# Design review: a nanobody against a cupin

The starting design is a 114-residue nanobody that sits against the β-strands of its target, a cupin, using all three CDR loops.

Target sequence: MAEVSSGKPYLEMVLHDGSRIRTFDPKVDDAELVWHRDEKTRRIIVMEGYGWELQMDNKKPIDLLEGHSYTINRMEYHRIIKGDSTLVLRIIEV

Starting design: DVQLQESGGGLVQAGGSLRLSCAASGSTSGFYVLGWWRQAPGKEREFVARIYLGGLKSLADSVKGRFTISIDSAENTLALQMNRLKPEDTAVYYCFAKDLNSYWGQGTQVTVSS

This is the structural model for those sequences.
Amino acid sequence: MAEVSSGKPYLEMVLHDGSRIRTFDPKVDDAELVWHRDEKTRRIIVMEGYGWELQMDNKKPIDLLEGHSYTINRMEYHRIIKGDSTLVLRIIEV
Amino acid sequence: DVQLQESGGGLVQAGGSLRLSCAASGSTSGFYVLGWWRQAPGKEREFVARIYLGGLKSLADSVKGRFTISIDSAENTLALQMNRLKPEDTAVYYCFAKDLNSYWGQGTQVTVSS
């Protein structure tokens, strides 16, 4: 069994092109999906998922739709809100 | 230009085992999930097992405890170990991979005799 990093609500692998794949199990505890910010701007591509949302600081949640991309600017607080399926994101730091 | 090629299919008696393999070529660096589907004559193609990049696995209820999905990192191939095979497992088994597009192999026949 592959060891899952303690304290993180996802599994992550770095791809050959330097981007990352993050996989969220829909059984993840909602409390683990905490508000946070990142030092680098990220482009997020939804590879797979249903019912998940992205919420930026002081804004209404928006749907994370399969095949769509989203930009999260550096130092902006955000969180993921749990949906009904496995969520797979490809993340590119810019 | 992705190509998936299955191997390891064949005829086996009920209760026996088979191991399927799938080799991928072409632009494979973007795959986030690999898996197996199967199709019996006159039925729709059905999910068997998948493994996500990072190790999360999912198996159909009908094969849990009997089938194991894995990636052979040395050979860079997807494998399906099938134990305690039943006649109901008779089907063409397809290797599946996905980035934003879906890719399918040509399939390998598995026949389980009673």

All structures and binding outcomes here are computational estimates, and none has been measured. Residues are numbered sequentially along each chain, not by an antibody scheme.

In CDR1, Y32 lies against target I21, M47, E48 and V88, hydrogen-bonding to E48 and the M47 backbone. In CDR2, Y52 also bonds to target E48 and meets T23, T86 and V88. Binder L53 covers target M13 and I21, and binder L56 rests on target T23. From CDR3, K98 forms a salt bridge with target E66, while L100 leans on target M47.

## Round 1: positions 30 and 31

Two CDR1 edits, G to D at position 30 and F to L at position 31, together give a predicted gain. Neither original residue holds a steady contact. D30 now lies against target L15 and H16 and hydrogen-bonds to the histidine's backbone and side chain, while L31 only grazes target M13.

The pose shifts: binder R50 pairs with target E48, binder L100 reaches target L15 and R90, and binder Y32 loses its hold on target M47 and its bond to E48. The aspartate plausibly anchors the loop, but the two edits are not tested separately. Both enter the incumbent, the best design so far.

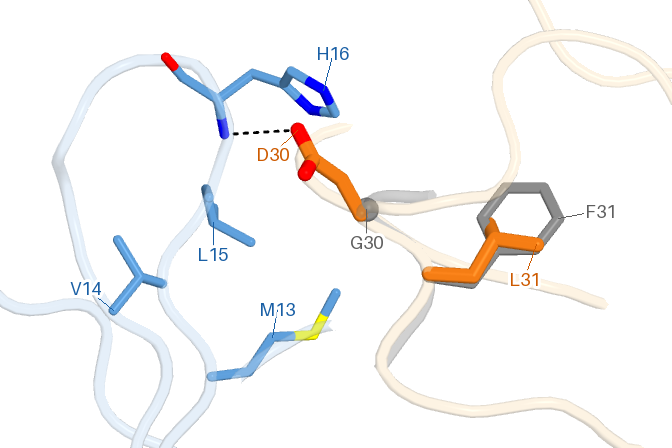
G to D at position 30 and F to L at position 31, with the old binder overlaid on the new pose, old side chains gray, new ones orange and target M13, V14, L15 and H16 blue. Throughout, dashed lines are the polar contacts of just the one model drawn; a bond that most other predictions lack is treated as absent in the text.

## Round 2: position 31

L to T at position 31 leaves computed binding about level. Either side chain only brushes target M13, which suggests that leucine's hydrophobic bulk adds little here. The incumbent keeps L31.

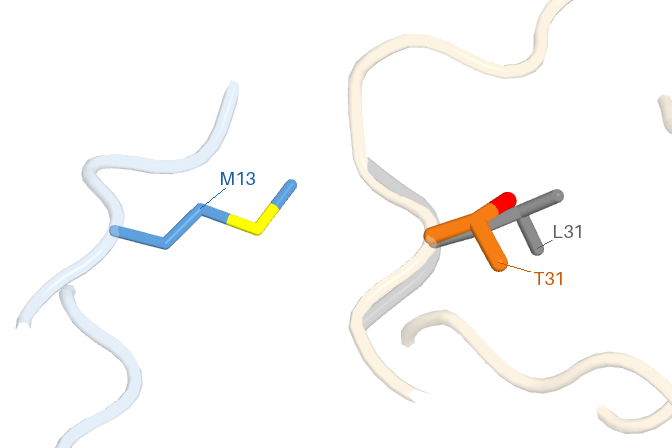
L to T at position 31, beside target M13.

## Round 3: position 32

With Y to I at position 32, the design roughly matches the incumbent in silico. Isoleucine keeps target V88 and trades I21 for M47 as the pose shifts. Binder L53 gains target I21, and binder K98 engages target E66 and the M47 backbone, but binder D30 loses much of its grip on target L15 and H16. These changes may cancel out. Y32 stays.

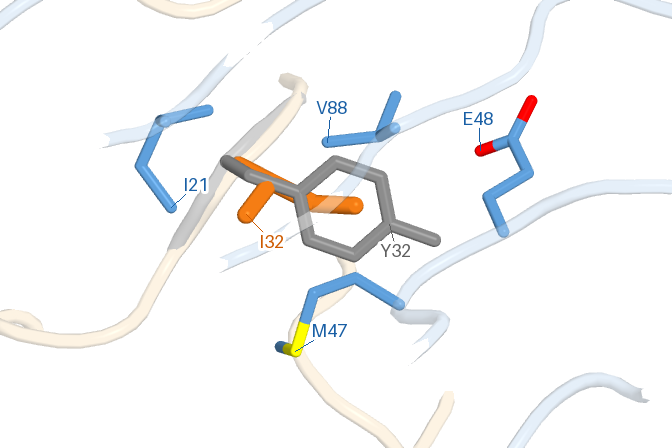
Y to I at position 32 near target I21, M47, E48 and V88, with the old binder overlaid on the new pose.

## Round 4: position 56

L to P at position 56 is predicted to weaken binding. The incumbent's leucine rests on target D25, whereas proline only skims L11, T23 and D25. Binder L53 also loses target M13, so proline's short, rigid ring may both reduce reach and disturb CDR2. The edit is dropped.

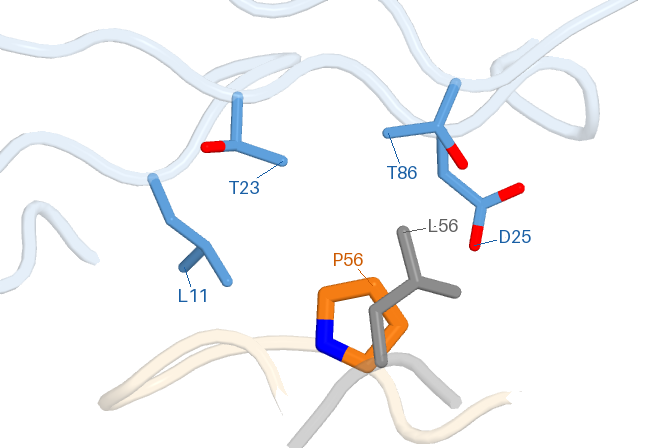
L to P at position 56, with target L11, T23, D25 and T86.

## Round 5: position 54

G to W at position 54 brings a large predicted loss. Glycine sits at the very edge of target L11, and the tryptophan variant has no reliable placement, so contacts cannot explain the result. A bulky, rigid ring may simply not fit. G54 remains.

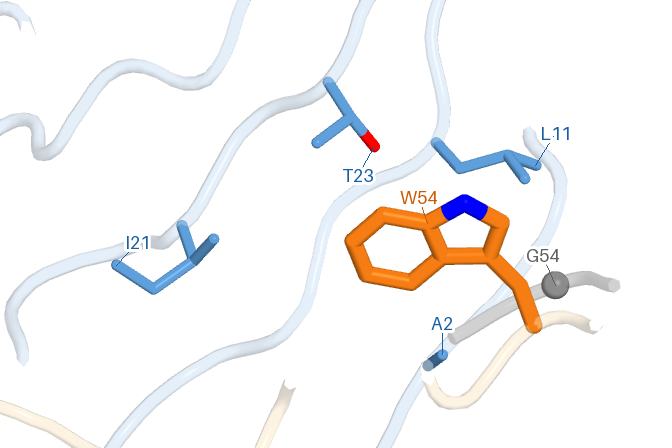
G to W at position 54, with target A2, L11, I21 and T23.

## Round 6: position 58

S to E at position 58 outperforms the incumbent in silico. Serine makes no lasting contact, but the longer glutamate reaches a hydrogen bond with target T86. At target E48, binder Y32 regains its hydrogen bond while binder R50 loses its salt bridge. The benefit may come from the new bond, this rearrangement or both. E58 is carried forward.

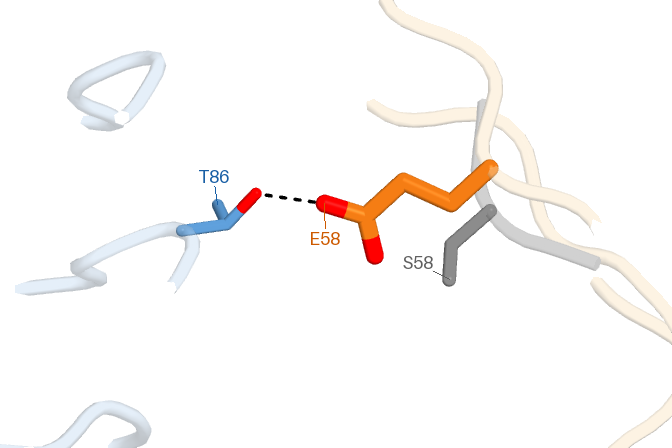
S to E at position 58, beside target T86.

## Round 7: positions 56 and 58

After L to I at position 56 and E to Y at position 58, computed binding goes down sharply. I56 meets target L11 and T23 in place of D25, and Y58 still bonds to target T86. Binder Y52 gains packing against target E48, but binder S29 loses a hydrogen bond to target H16 and binder L100 leaves target L15. Neither edit can be blamed alone, though keeping a bond to T86 is evidently not enough. Both are discarded.

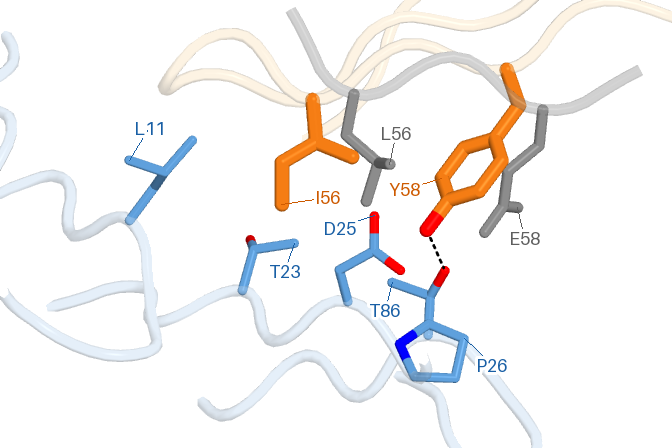
L to I at position 56 and E to Y at position 58, with target L11, T23, D25 and T86.

## Round 8: position 54

G to R at position 54 makes little predicted difference. Arginine lies along target L11, which glycine scarcely reaches, and bonds to the target's E12 backbone. Its flexibility may let it fit where tryptophan seemingly cannot, while the cost of ordering it could offset the added contacts. The incumbent stands.

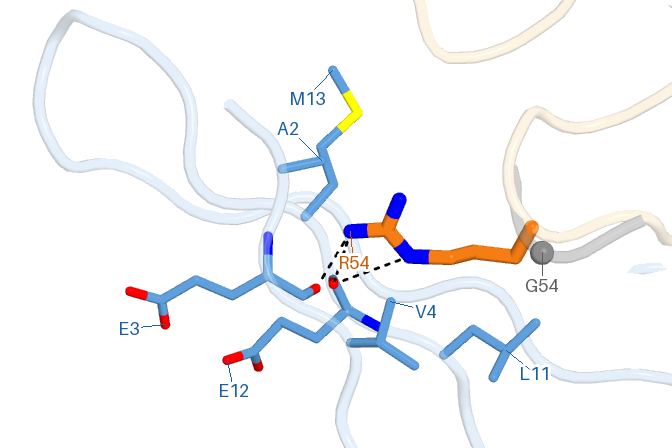
G to R at position 54, with target residues including L11, E12 and M13.

## Round 9: position 55

G to E at position 55 makes the design far more likely to bind, by the model. Where glycine has no stable partner, glutamate settles against target L11, and binder Y52 adds packing against target E48. No salt bridge appears, so the side chain's aliphatic stem or a steadier CDR2 backbone may be responsible. The contacts only partly explain so large an effect. E55 joins the incumbent.

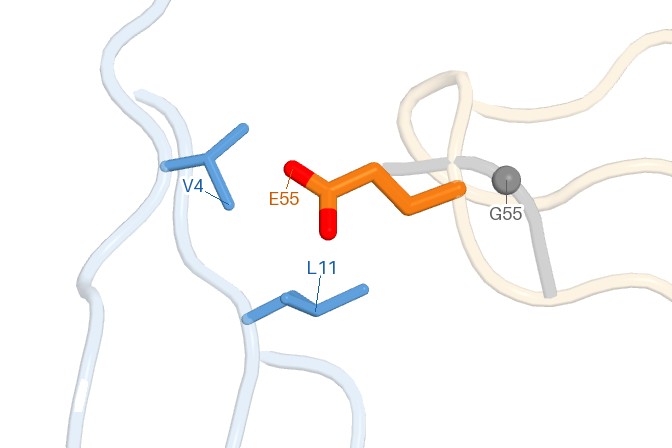
G to E at position 55, with target V4 and L11.

## Round 10: positions 58 and 100

Combining E to L at position 58 with L to Q at position 100 produces a large predicted loss. The L58 side chain cannot hydrogen-bond to target T86. Q100 only grazes target M47 and R90, where leucine sat against L15 and R90. Binder S29 also loses its bond to target H16, and new contacts from binder Y32 to target M47 and binder E55 to target V4 do not compensate. Either polarity swap could be responsible, and neither is kept.

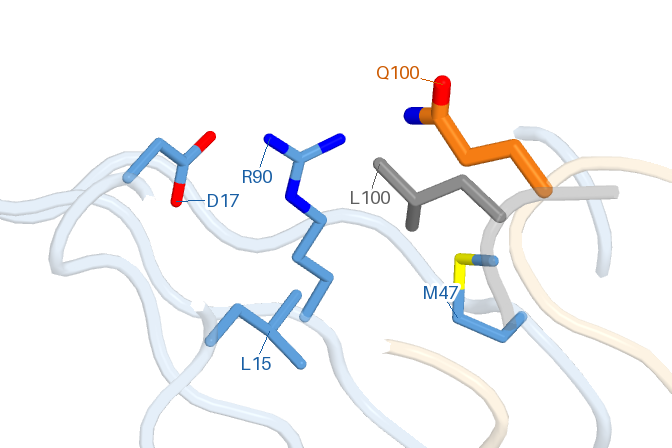
L to Q at position 100, with target L15, D17, M47 and R90.

## Round 11: position 32

V replaces the aromatic residue in this edit, Y to V at position 32, which underperforms badly in silico. Valine keeps target I21 and V88 and adds M47, while binder L53 and L100 also gain hydrophobic contacts. The hydrogen bond to target E48 disappears, however, and is the likely cost. That reading fits round 3, where isoleucine is tolerated in place of a tyrosine that already lacks this bond. The incumbent retains Y32.

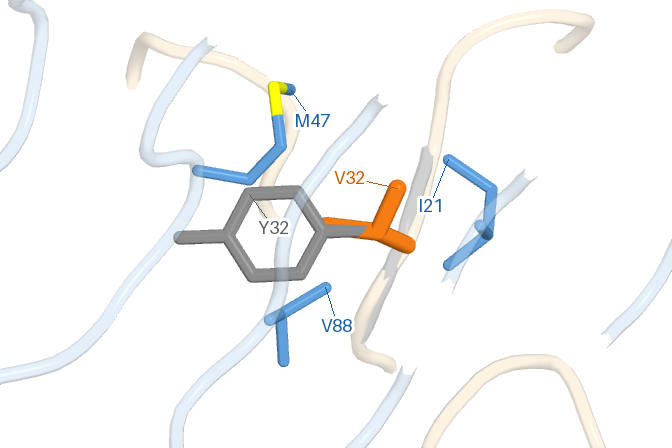
Y to V at position 32 near target I21, M47 and V88, with the old binder overlaid on the new pose.

## Round 12: position 29

S to G at position 29 is about neutral in silico. Serine's hydrogen bond to target H16 gives way to a faint contact with target M13. The bond seems dispensable, perhaps because binder D30 also holds that histidine. S29 stays.

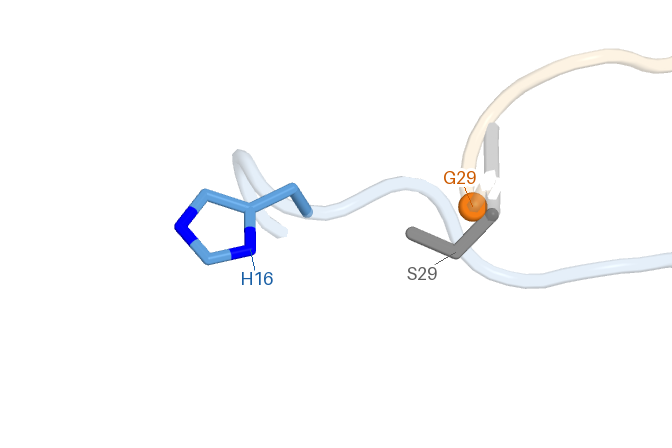
S to G at position 29, beside target H16.

## Round 13: position 98

K to D at position 98 is predicted to weaken binding greatly. In the incumbent, this lysine forms a salt bridge with target E48. Aspartate puts a negative charge near the same carboxylate, probably turning attraction into repulsion. The edit is rejected.

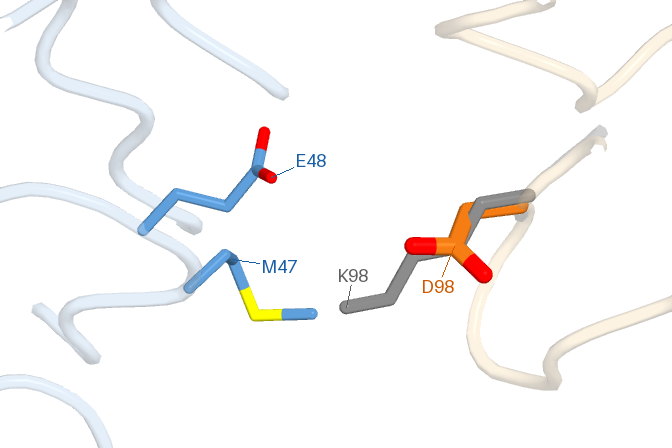
K to D at position 98, with target M47 and E48.

## Round 14: positions 30 and 98

With D to G at position 30 and K to R at position 98, computed binding goes down. Arginine preserves the salt bridge to target E48, but glycine gives up the bonds to target H16 and only brushes M13 and L15. Binder S29 also lets go of target H16, binder L100 moves from target L15 to M47, and binder Y32 gains packing against target E48. Losing the aspartate is the likelier cause, although the pairing leaves this unproven. Neither edit is adopted.

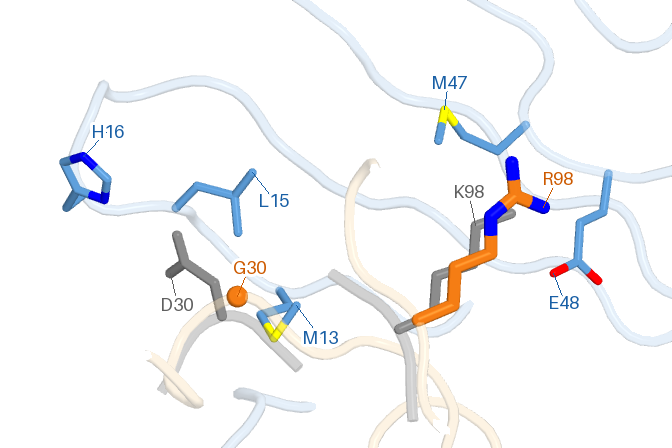
D to G at position 30 and K to R at position 98, with target M13, L15, H16, M47 and E48.

## Round 15: position 29

S to N at position 29 leaves predicted binding essentially unchanged. Like glycine, asparagine misses target H16 and just skims M13, and here binder L100 also slips off target L15. Position 29 again appears tolerant, and the incumbent holds.

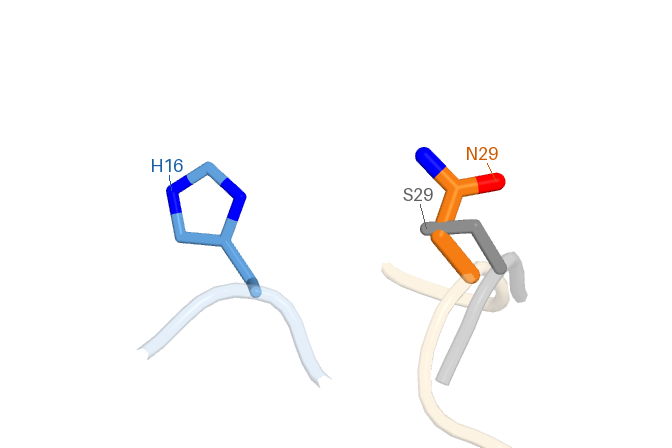
S to N at position 29, beside target H16.

## Round 16: positions 32 and 58

Y to L at position 32 and E to N at position 58 make the design much less likely to bind, by the model. The edits replace the residues that bond to target E48 and T86, which may explain the loss. The variant has no dependable pose, however, so its contacts cannot be read or the blame divided. Both edits are dropped.

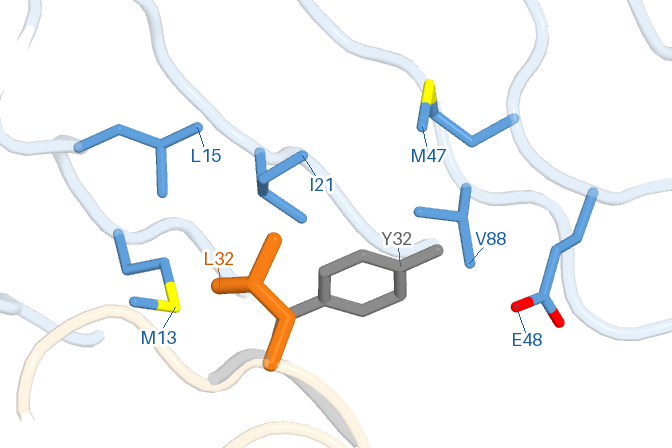
Y to L at position 32 near target I21, M47, E48 and V88, with the variant overlaid on the earlier pose.

## The final design and what the target wants

The best design is the incumbent from round 9: DVQLQESGGGLVQAGGSLRLSCAASGSTSDLYVLGWWRQAPGKEREFVARIYLGELKELADSVKGRFTISIDSAENTLALQMNRLKPEDTAVYYCFAKDLNSYWGQGTQVTVSS

It carries G to D at position 30, F to L at position 31, G to E at position 55 and S to E at position 58. It far outperforms the start in silico, and its interface is predicted with confidence.

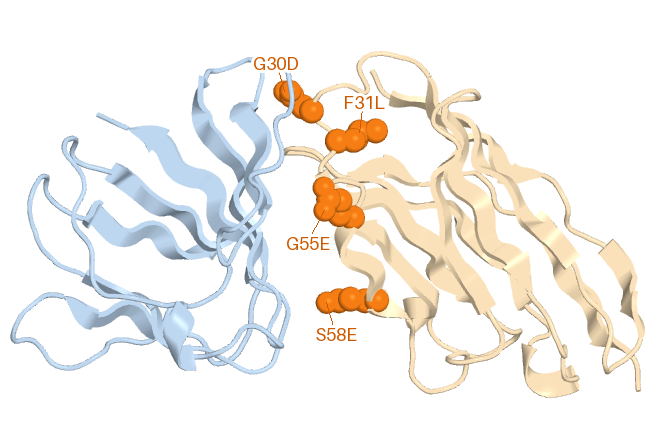
The final complex, with the target pale blue, the binder pale orange and side chains that differ from the start as orange spheres.

The predictions favor a binder that surrounds target E48 with partners: hydrogen-bonding tyrosines at positions 32 and 52, which also cover target I21, T23 and V88, and a positive charge at 98. They favor glutamate at 55 against target L11, glutamate at 58 reaching target T86 and, on evidence from paired edits, aspartate at 30 facing target H16. Binder leucines supply the remaining packing: L53 along target L11 to M13, L56 on target D25, and L100 on target L15 and R90.

Binder positions 29 and 31 tolerate the single edits tried, and 54 accepts arginine without benefit. The predictions argue against an acid at 98, tryptophan at 54, proline at 56, and trading the hydrogen bond of binder Y32 for more hydrophobic contact.